# Mutating a nanobody against a Helicobacter DUF2018 protein

The site on this DUF2018 domain-containing protein, from an unclassified Helicobacter, posed a mixed chemical problem. Its helices presented leucine, isoleucine and methionine among many acidic side chains, so a binder had to cover hydrophobic surface while accommodating the charges around it.

Target sequence: MDKIEQNELLDEIIMMLMAALSLAGVKDESMDKALEEYQNIVEEMDDDAIYDYKAVRDIILKLKNTKRELFK

Starting nanobody (VHH): EVQLQASGGGFVQPGGSLRLSCAASGATLNFSIVGWFRQAPGKEREFVSAIINIGRVYHYYADSVKGRFTISRDNSKNTVYLQMNSLRAEDTATYYCAWRHYSYSNLGEVYWGQGTQVTVSS

Predicted starting complex, target first:
Amino acid sequence: MDKIEQNELLDEIIMMLMAALSLAGVKDESMDKALEEYQNIVEEMDDDAIYDYKAVRDIILKLKNTKRELFK
Amino acid sequence: EVQLQASGGGFVQPGGSLRLSCAASGATLNFSIVGWFRQAPGKEREFVSAIINIGRVYHYYADSVKGRFTISRDNSKNTVYLQMNSLRAEDTATYYCAWRHYSYSNLGEVYWGQGTQVTVSS
Repeated sequence: MDKIEQNELLDEIIMMLMAALSLAGVKDESMDKALEEYQNIVEEMDDDAIYDYKAVRDIILKLKNTKRELFK
Repeated sequence: EVQLQASGGGFVQPGGSLRLSCAASGATLNFSIVGWFRQAPGKEREFVSAIINIGRVYHYYADSVKGRFTISRDNSKNTVYLQMNSLRAEDTATYYCAWRHYSYSNLGEVYWGQGTQVTVSS
């Protein structure tokens, strides 16, 4: 199966994550760094940890507390 | 600028193994999708495998290669691998890696590597 359709859904998810980071205060010029740091936090999670909207929220809050230079 | 180098193709007998590599410069594996595709002469390009590095890491395989091929990554080398075991004549094709990277200024642009030939024959 071609994964192009699944890639389109991932594009929407990424745009939503960028919007969430922006609303949380991430500066436009820091968005790429914020995405990288977000992903670094996810990769430190245990393999069996639940990745739901609360996990995403908590990661964004952790990013805001630990990488304050990325935020307005 | 993103540049991709696909390598590791070759000639192998049925039942043999090869490992393909796709190394990138100008992009990181973080927030990316890397896929392997293949095309035999006279056939349409088909999906083989993908690793999705957005949120959790996810691995996908075409039904024809499940159990025989394994996709993996090495972040320190910015490289994705396709381990191909139990190769069959129908696996003969040019293999291409494709890299979809997300950034503030580049929402999902796809970059393609040059193909690497895999030939499975007696």

Every structure here, and every gain, loss or lack of change in binding, was a computational estimate rather than a measurement. Numbering is sequential along each chain, and residues belong to the nanobody unless marked as the target's. Each variant was made from, and compared with, the current lead, initially the starting nanobody.

## Ile52Gln

Ile52Gln in CDR2 was predicted to bind better and became the current lead. Isoleucine had packed against target Leu10, whereas glutamine only grazed it. Elsewhere, Ile33 met target Lys3, Ala50 met target Ile4, and Arg45 formed a salt bridge with target Glu5. The benefit may therefore have come indirectly, through a better fit to the target's N-terminal loop.

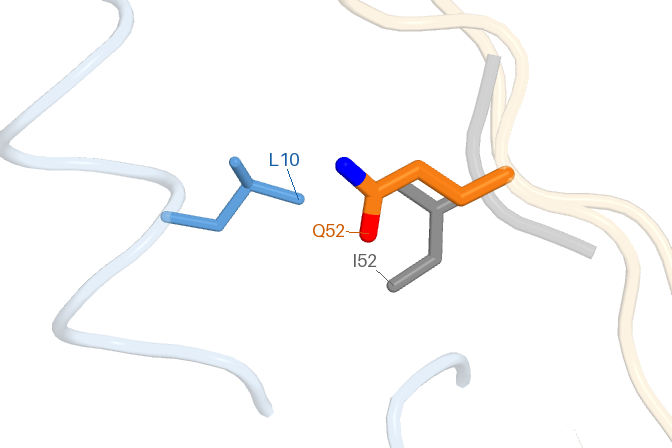
Ile52Gln beside target Leu10, with the old side chain gray, the new one orange and the target blue. Dashes in these pictures mark polar contacts in a single prediction; the description keeps to bonds found in a majority of the models.

## Val110Leu

The CDR3 mutation Val110Leu was expected to leave affinity about unchanged and was not kept. The longer side chain lay against target Glu5 instead of target Ile4, and Arg100 lost its salt bridge to target Asp11, apparently at little net cost.

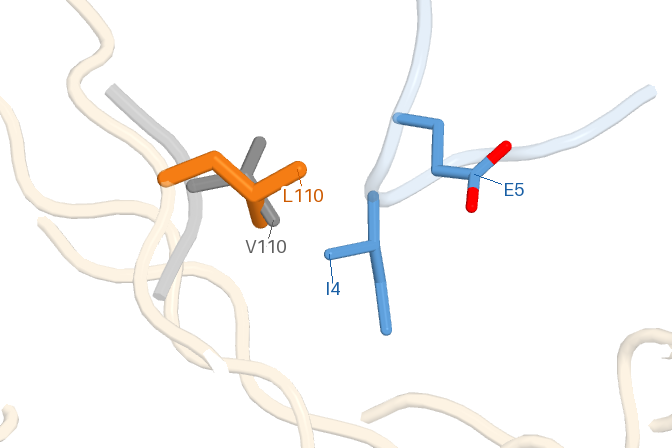
Val110Leu with target Ile4 and Glu5.

## Arg100Lys

Arg100Lys, also in CDR3, was predicted to bind about as well as the current lead, which stayed in place. Lysine kept the salt bridge to target Asp11 and leaned on target Asn7, but lacked arginine's hydrogen bonds to the backbone of target Ile4 and Glu5. Ile33 and Phe37 lost contacts with that loop, perhaps offset by new packing from Phe47 and Gln52.

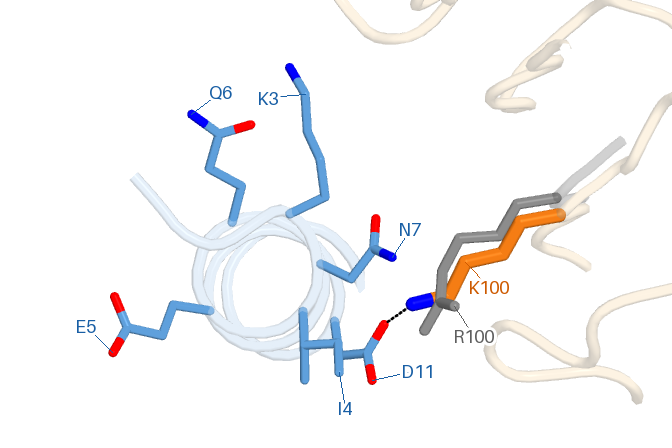
Arg100Lys with target residues Lys3 to Asn7 and Asp11.

## Gly35Met

Gly35Met in CDR1 was expected to reduce affinity and was discarded. Glycine had lightly touched target Ile4, but methionine found no stable partner. Phe31, Ile33 and Phe37 each lost packing, although Phe47 and Arg100 gained some. The added bulk probably disturbed its neighbors without contributing to the interface itself.

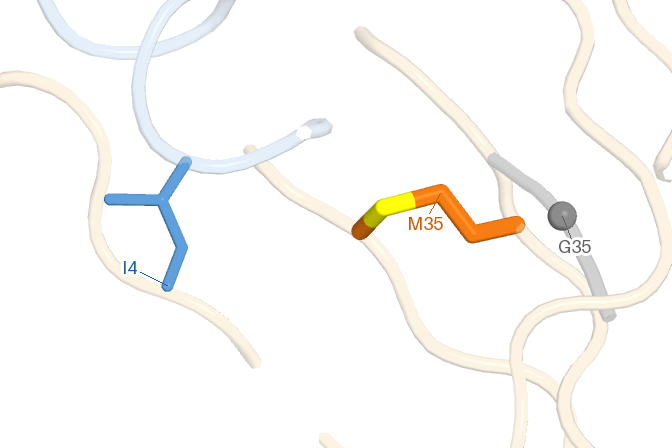
Gly35Met near target Ile4.

## Gly55Glu

The CDR2 variant Gly55Glu was expected to be a weaker binder, so glycine stayed. Glutamate preserved the backbone hydrogen bond to target Gln39 and added packing and a hydrogen bond with target Tyr51. However, Arg56 lost contact with target Met45, Phe31 with target Ile14, and Ala50 with target Ile4. These losses may have outweighed the local gains.

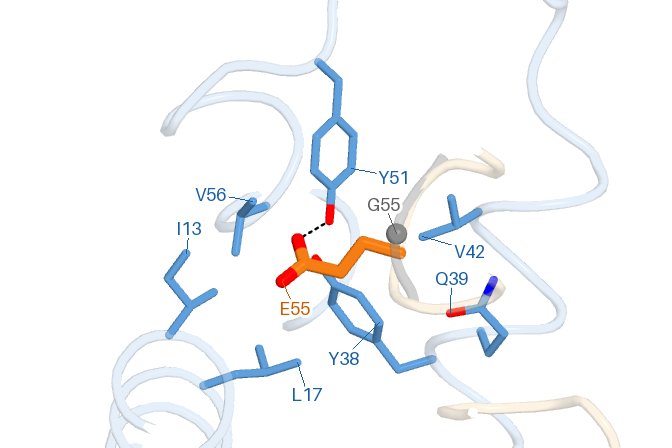
Gly55Glu among target residues including Tyr38, Gln39, Val42 and Tyr51.

## Ile54Val

Predicted binding was little changed by Ile54Val in CDR2, and the mutation was not retained. Valine covered target Leu10 and Ile14 as isoleucine had, suggesting that a slightly smaller branched hydrocarbon was enough for this patch.

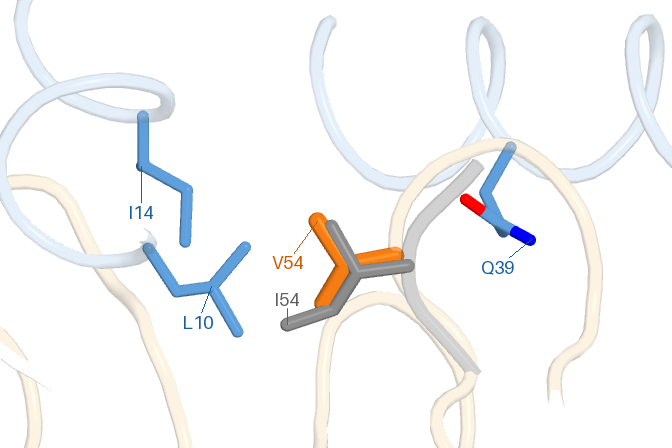
Ile54Val with target Leu10, Ile14 and Gln39.

## Tyr102Asp

Tyr102Asp in CDR3 was expected to be a comparable binder and did not replace the current lead. Tyrosine had lain across target Leu10, Asp11 and Ile14, hydrogen bonding to the aspartate. Asp102 still touched target Ile14 but put a negative charge near target Asp11. A new backbone hydrogen bond from Asn53 to target Gln39, and packing of Arg100 against target Leu10, may have compensated.

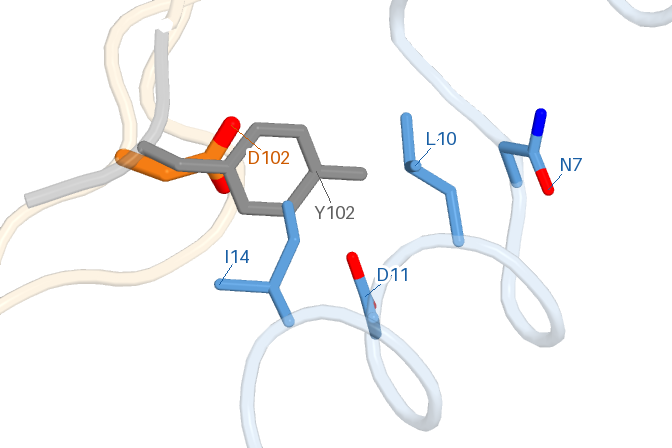
Tyr102Asp with target Asn7, Leu10, Asp11 and Ile14.

## Gly55Ser

Gly55Ser was predicted to bind worse and was dropped. Serine kept the backbone hydrogen bond to target Gln39, and both touched and hydrogen bonded to target Tyr51. Again Arg56 lost its packing with target Met45, and Ala50 with target Ile4. Since serine is small and neutral, charge alone was unlikely to explain this position's sensitivity.

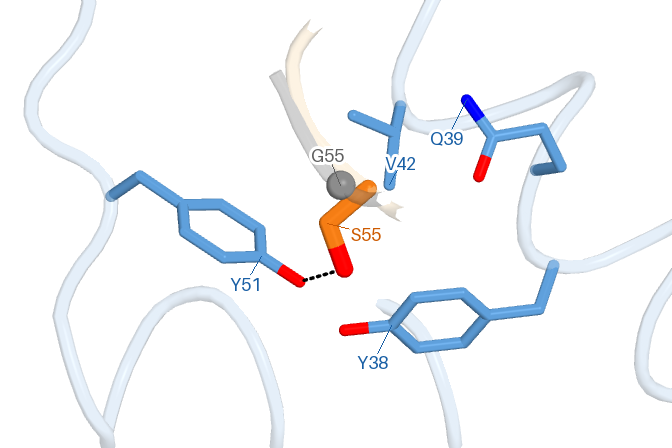
Gly55Ser with target Tyr38, Gln39, Val42 and Tyr51.

## Ile54Asp

Ile54Asp was expected to reduce affinity sharply and was rejected. The variant could not be placed reliably on the target, so its contacts were unknown. Isoleucine and valine had both rested on target Leu10 and Ile14, where a carboxylate would probably have had to shed water without gaining a polar partner.

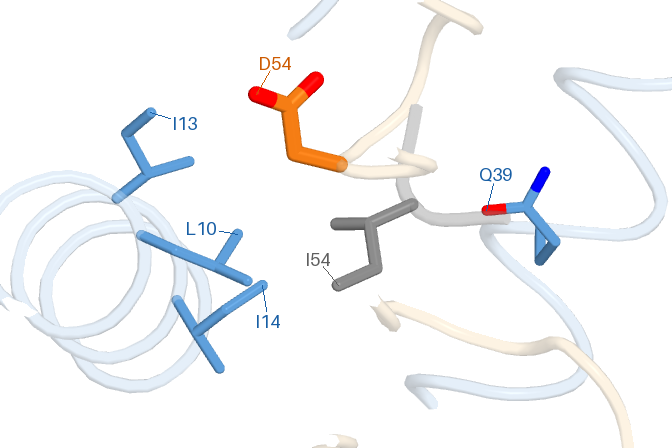
Ile54Asp with target Leu10, Ile13, Ile14 and Gln39.

## Leu29Ser

The CDR1 mutation Leu29Ser was expected to enhance affinity and joined Ile52Gln in the current lead. Leucine had made no lasting target contact, and serine only brushed target Glu36. Asn53 gained a hydrogen bond to target Glu43 as Arg73 lost its salt bridge to that residue, while Phe31 and Ile33 lost some packing. These exchanges did not clearly explain the improvement.

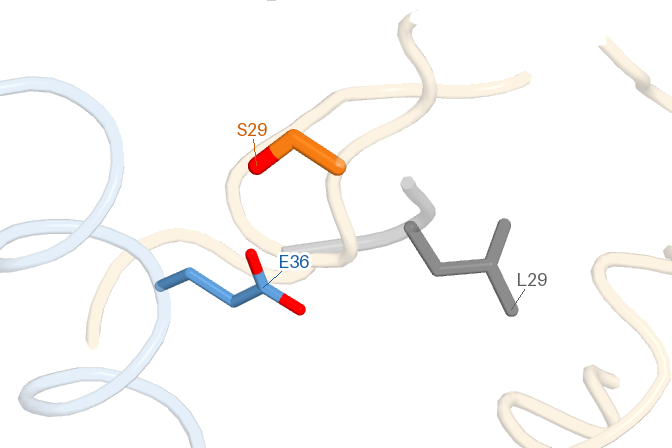
Leu29Ser near target Glu36, with the previous binder superimposed on the new pose.

## Ile33Thr

With Ile33Thr in CDR1, the nanobody was predicted to bind much as before, and isoleucine was retained. Threonine maintained the contact with target Ile4 but gave up the one with target Leu10. Its similar branched shape may have preserved enough of the fit.

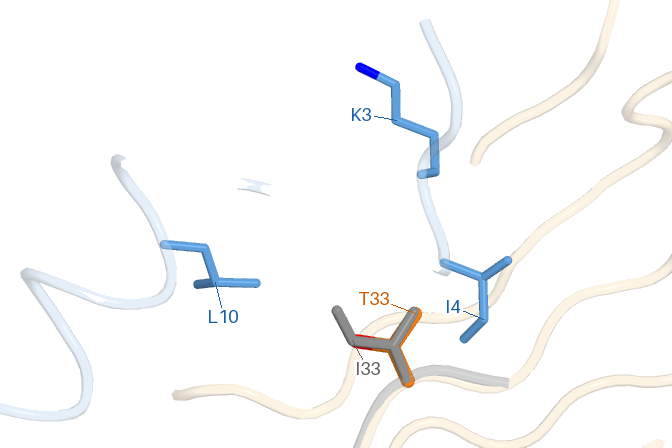
Ile33Thr with target Lys3, Ile4 and Leu10.

## Tyr104His

Tyr104His in CDR3 was expected to have a neutral effect on affinity and was not adopted. Both rings rested against target Met31, and both residues made a backbone hydrogen bond to target Asp32. Histidine added a side-chain bond to that aspartate, perhaps worth little in competition with water.

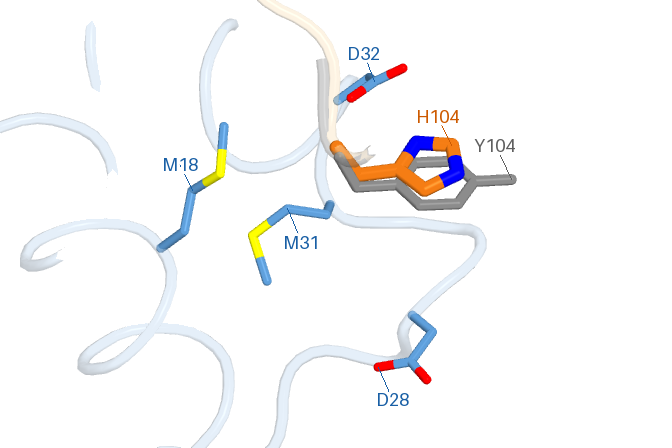
Tyr104His with target Met18, Asp28, Met31 and Asp32.

## Ala50Pro

Ala50Pro in CDR2 was expected to be a far weaker binder and was discarded. Alanine had made only glancing contact with target Lys3, and the variant yielded no dependable binding arrangement. Proline restricts the backbone and lacks an amide hydrogen, so it may have distorted the strand supporting CDR2.

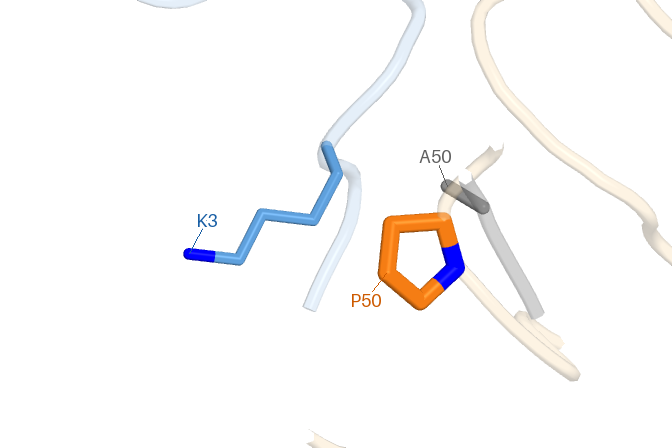
Ala50Pro near target Lys3, with the variant superimposed on the earlier design's pose.

## Gly55Ala

Gly55Ala was predicted to bind far worse than the current lead and was not kept. The backbone hydrogen bond to target Gln39 survived and the new methyl group met target Tyr51, but Arg56 again lost contact with target Met45. These modest changes hardly accounted for so large an effect. The loop may have depended on a backbone conformation that favors glycine.

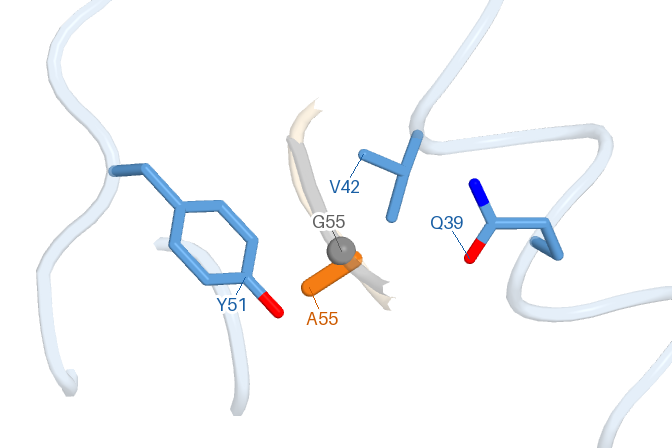
Gly55Ala with target Gln39, Val42 and Tyr51.

## Gly55Leu

Gly55Leu was expected to reduce affinity greatly and was also rejected. Leucine retained the backbone bond to target Gln39 and reached target Tyr38 and Tyr51, while Arg56 gained a hydrogen bond to the backbone of target Asp47. As with every other replacement of Gly55, Arg56 no longer packed against target Met45. This suggested that adding a side chain, whatever its chemistry, altered how CDR2 sat.

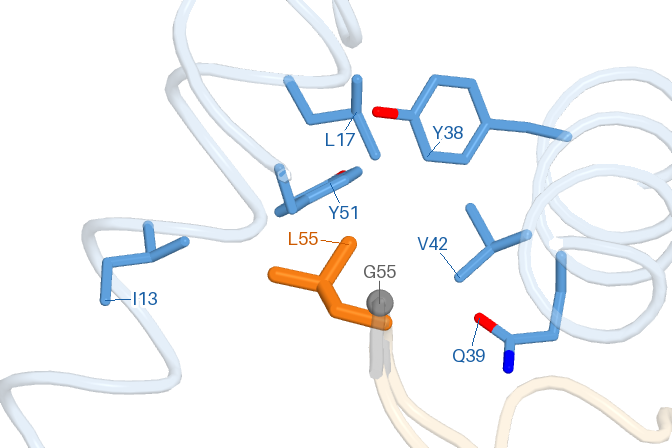
Gly55Leu among target residues including Tyr38, Gln39, Val42 and Tyr51.

## Arg100Glu

The charge reversal Arg100Glu was predicted to bind about equally well, leaving the current lead unchanged. Arginine's salt bridge to target Asp11 gave way to a close approach of like charges, but glutamate paired with target Lys3 and kept a hydrogen bond to the backbone of target Ile4. Leu107 and Val110 also engaged target Lys3, while Tyr60 released it. Having both an acid and a base within reach probably let this position accept either charge.

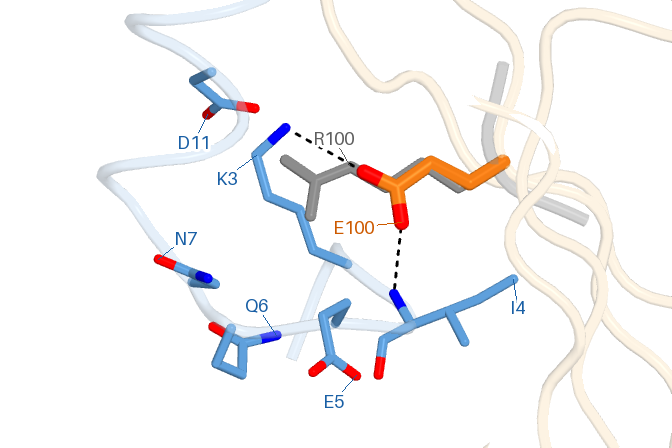
Arg100Glu with target residues Lys3 to Asn7 and Asp11.

## Leu107Phe

Leu107Phe in CDR3 was expected to be a stronger binder and became the current lead. Leucine had contacted target Met15 and Met18. Phenylalanine kept both and extended to target Asp11 and Ile14. Aromatic rings pack well against methionine, and the broader side chain probably covered this helix face more completely.

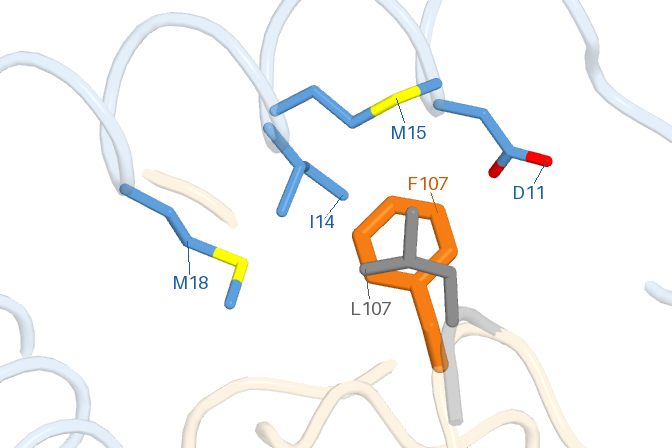
Leu107Phe with target Asp11, Ile14, Met15 and Met18.

## Ile52Gln, Leu29Ser and Leu107Phe combined

The best design carried Ile52Gln, Leu29Ser and Leu107Phe. It was predicted to bind far better than the starting nanobody, and its interface was modelled with confidence.

Final sequence: EVQLQASGGGFVQPGGSLRLSCAASGATSNFSIVGWFRQAPGKEREFVSAIQNIGRVYHYYADSVKGRFTISRDNSKNTVYLQMNSLRAEDTATYYCAWRHYSYSNFGEVYWGQGTQVTVSS

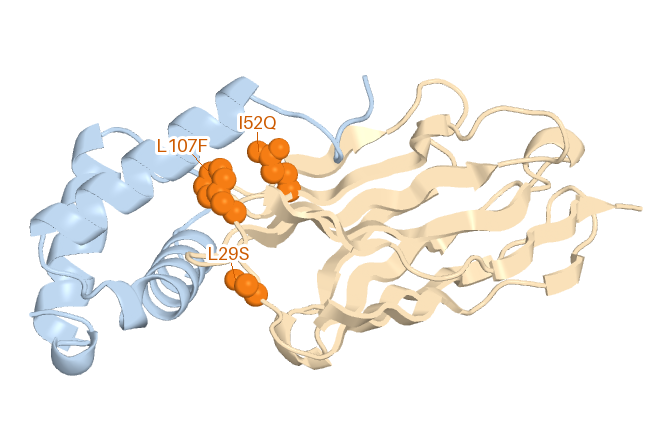
The final complex, with the target pale blue, the nanobody pale orange and the mutated side chains as orange spheres.

The predictions favored hydrophobic coverage of the target's helices, centered on target Ile14, which Phe31, Ile54, Tyr102 and Phe107 all contacted. Binder position 54 suited isoleucine or valine, and position 107 did better with phenylalanine than leucine. Polar contacts surrounded this patch: Asn30 bonded to target Asn40, Asn53 and Asn75 to target Glu43, Tyr104 to target Asp28 and Asp32, and Arg56 and Arg100 to the backbone of target loops. Glutamine at 52 and serine at 29 were preferred to the original hydrophobic residues despite little direct contact, while positions 33, 100, 102, 104 and 110 tolerated the replacements tried.

The predictions argued against aspartate at binder position 54, proline at 50, a bulky methionine at 35 and every side chain tested at 55. Above all, they favored keeping a nonpolar residue at 54 followed by glycine at 55, even where a replacement for that glycine offered extra contacts.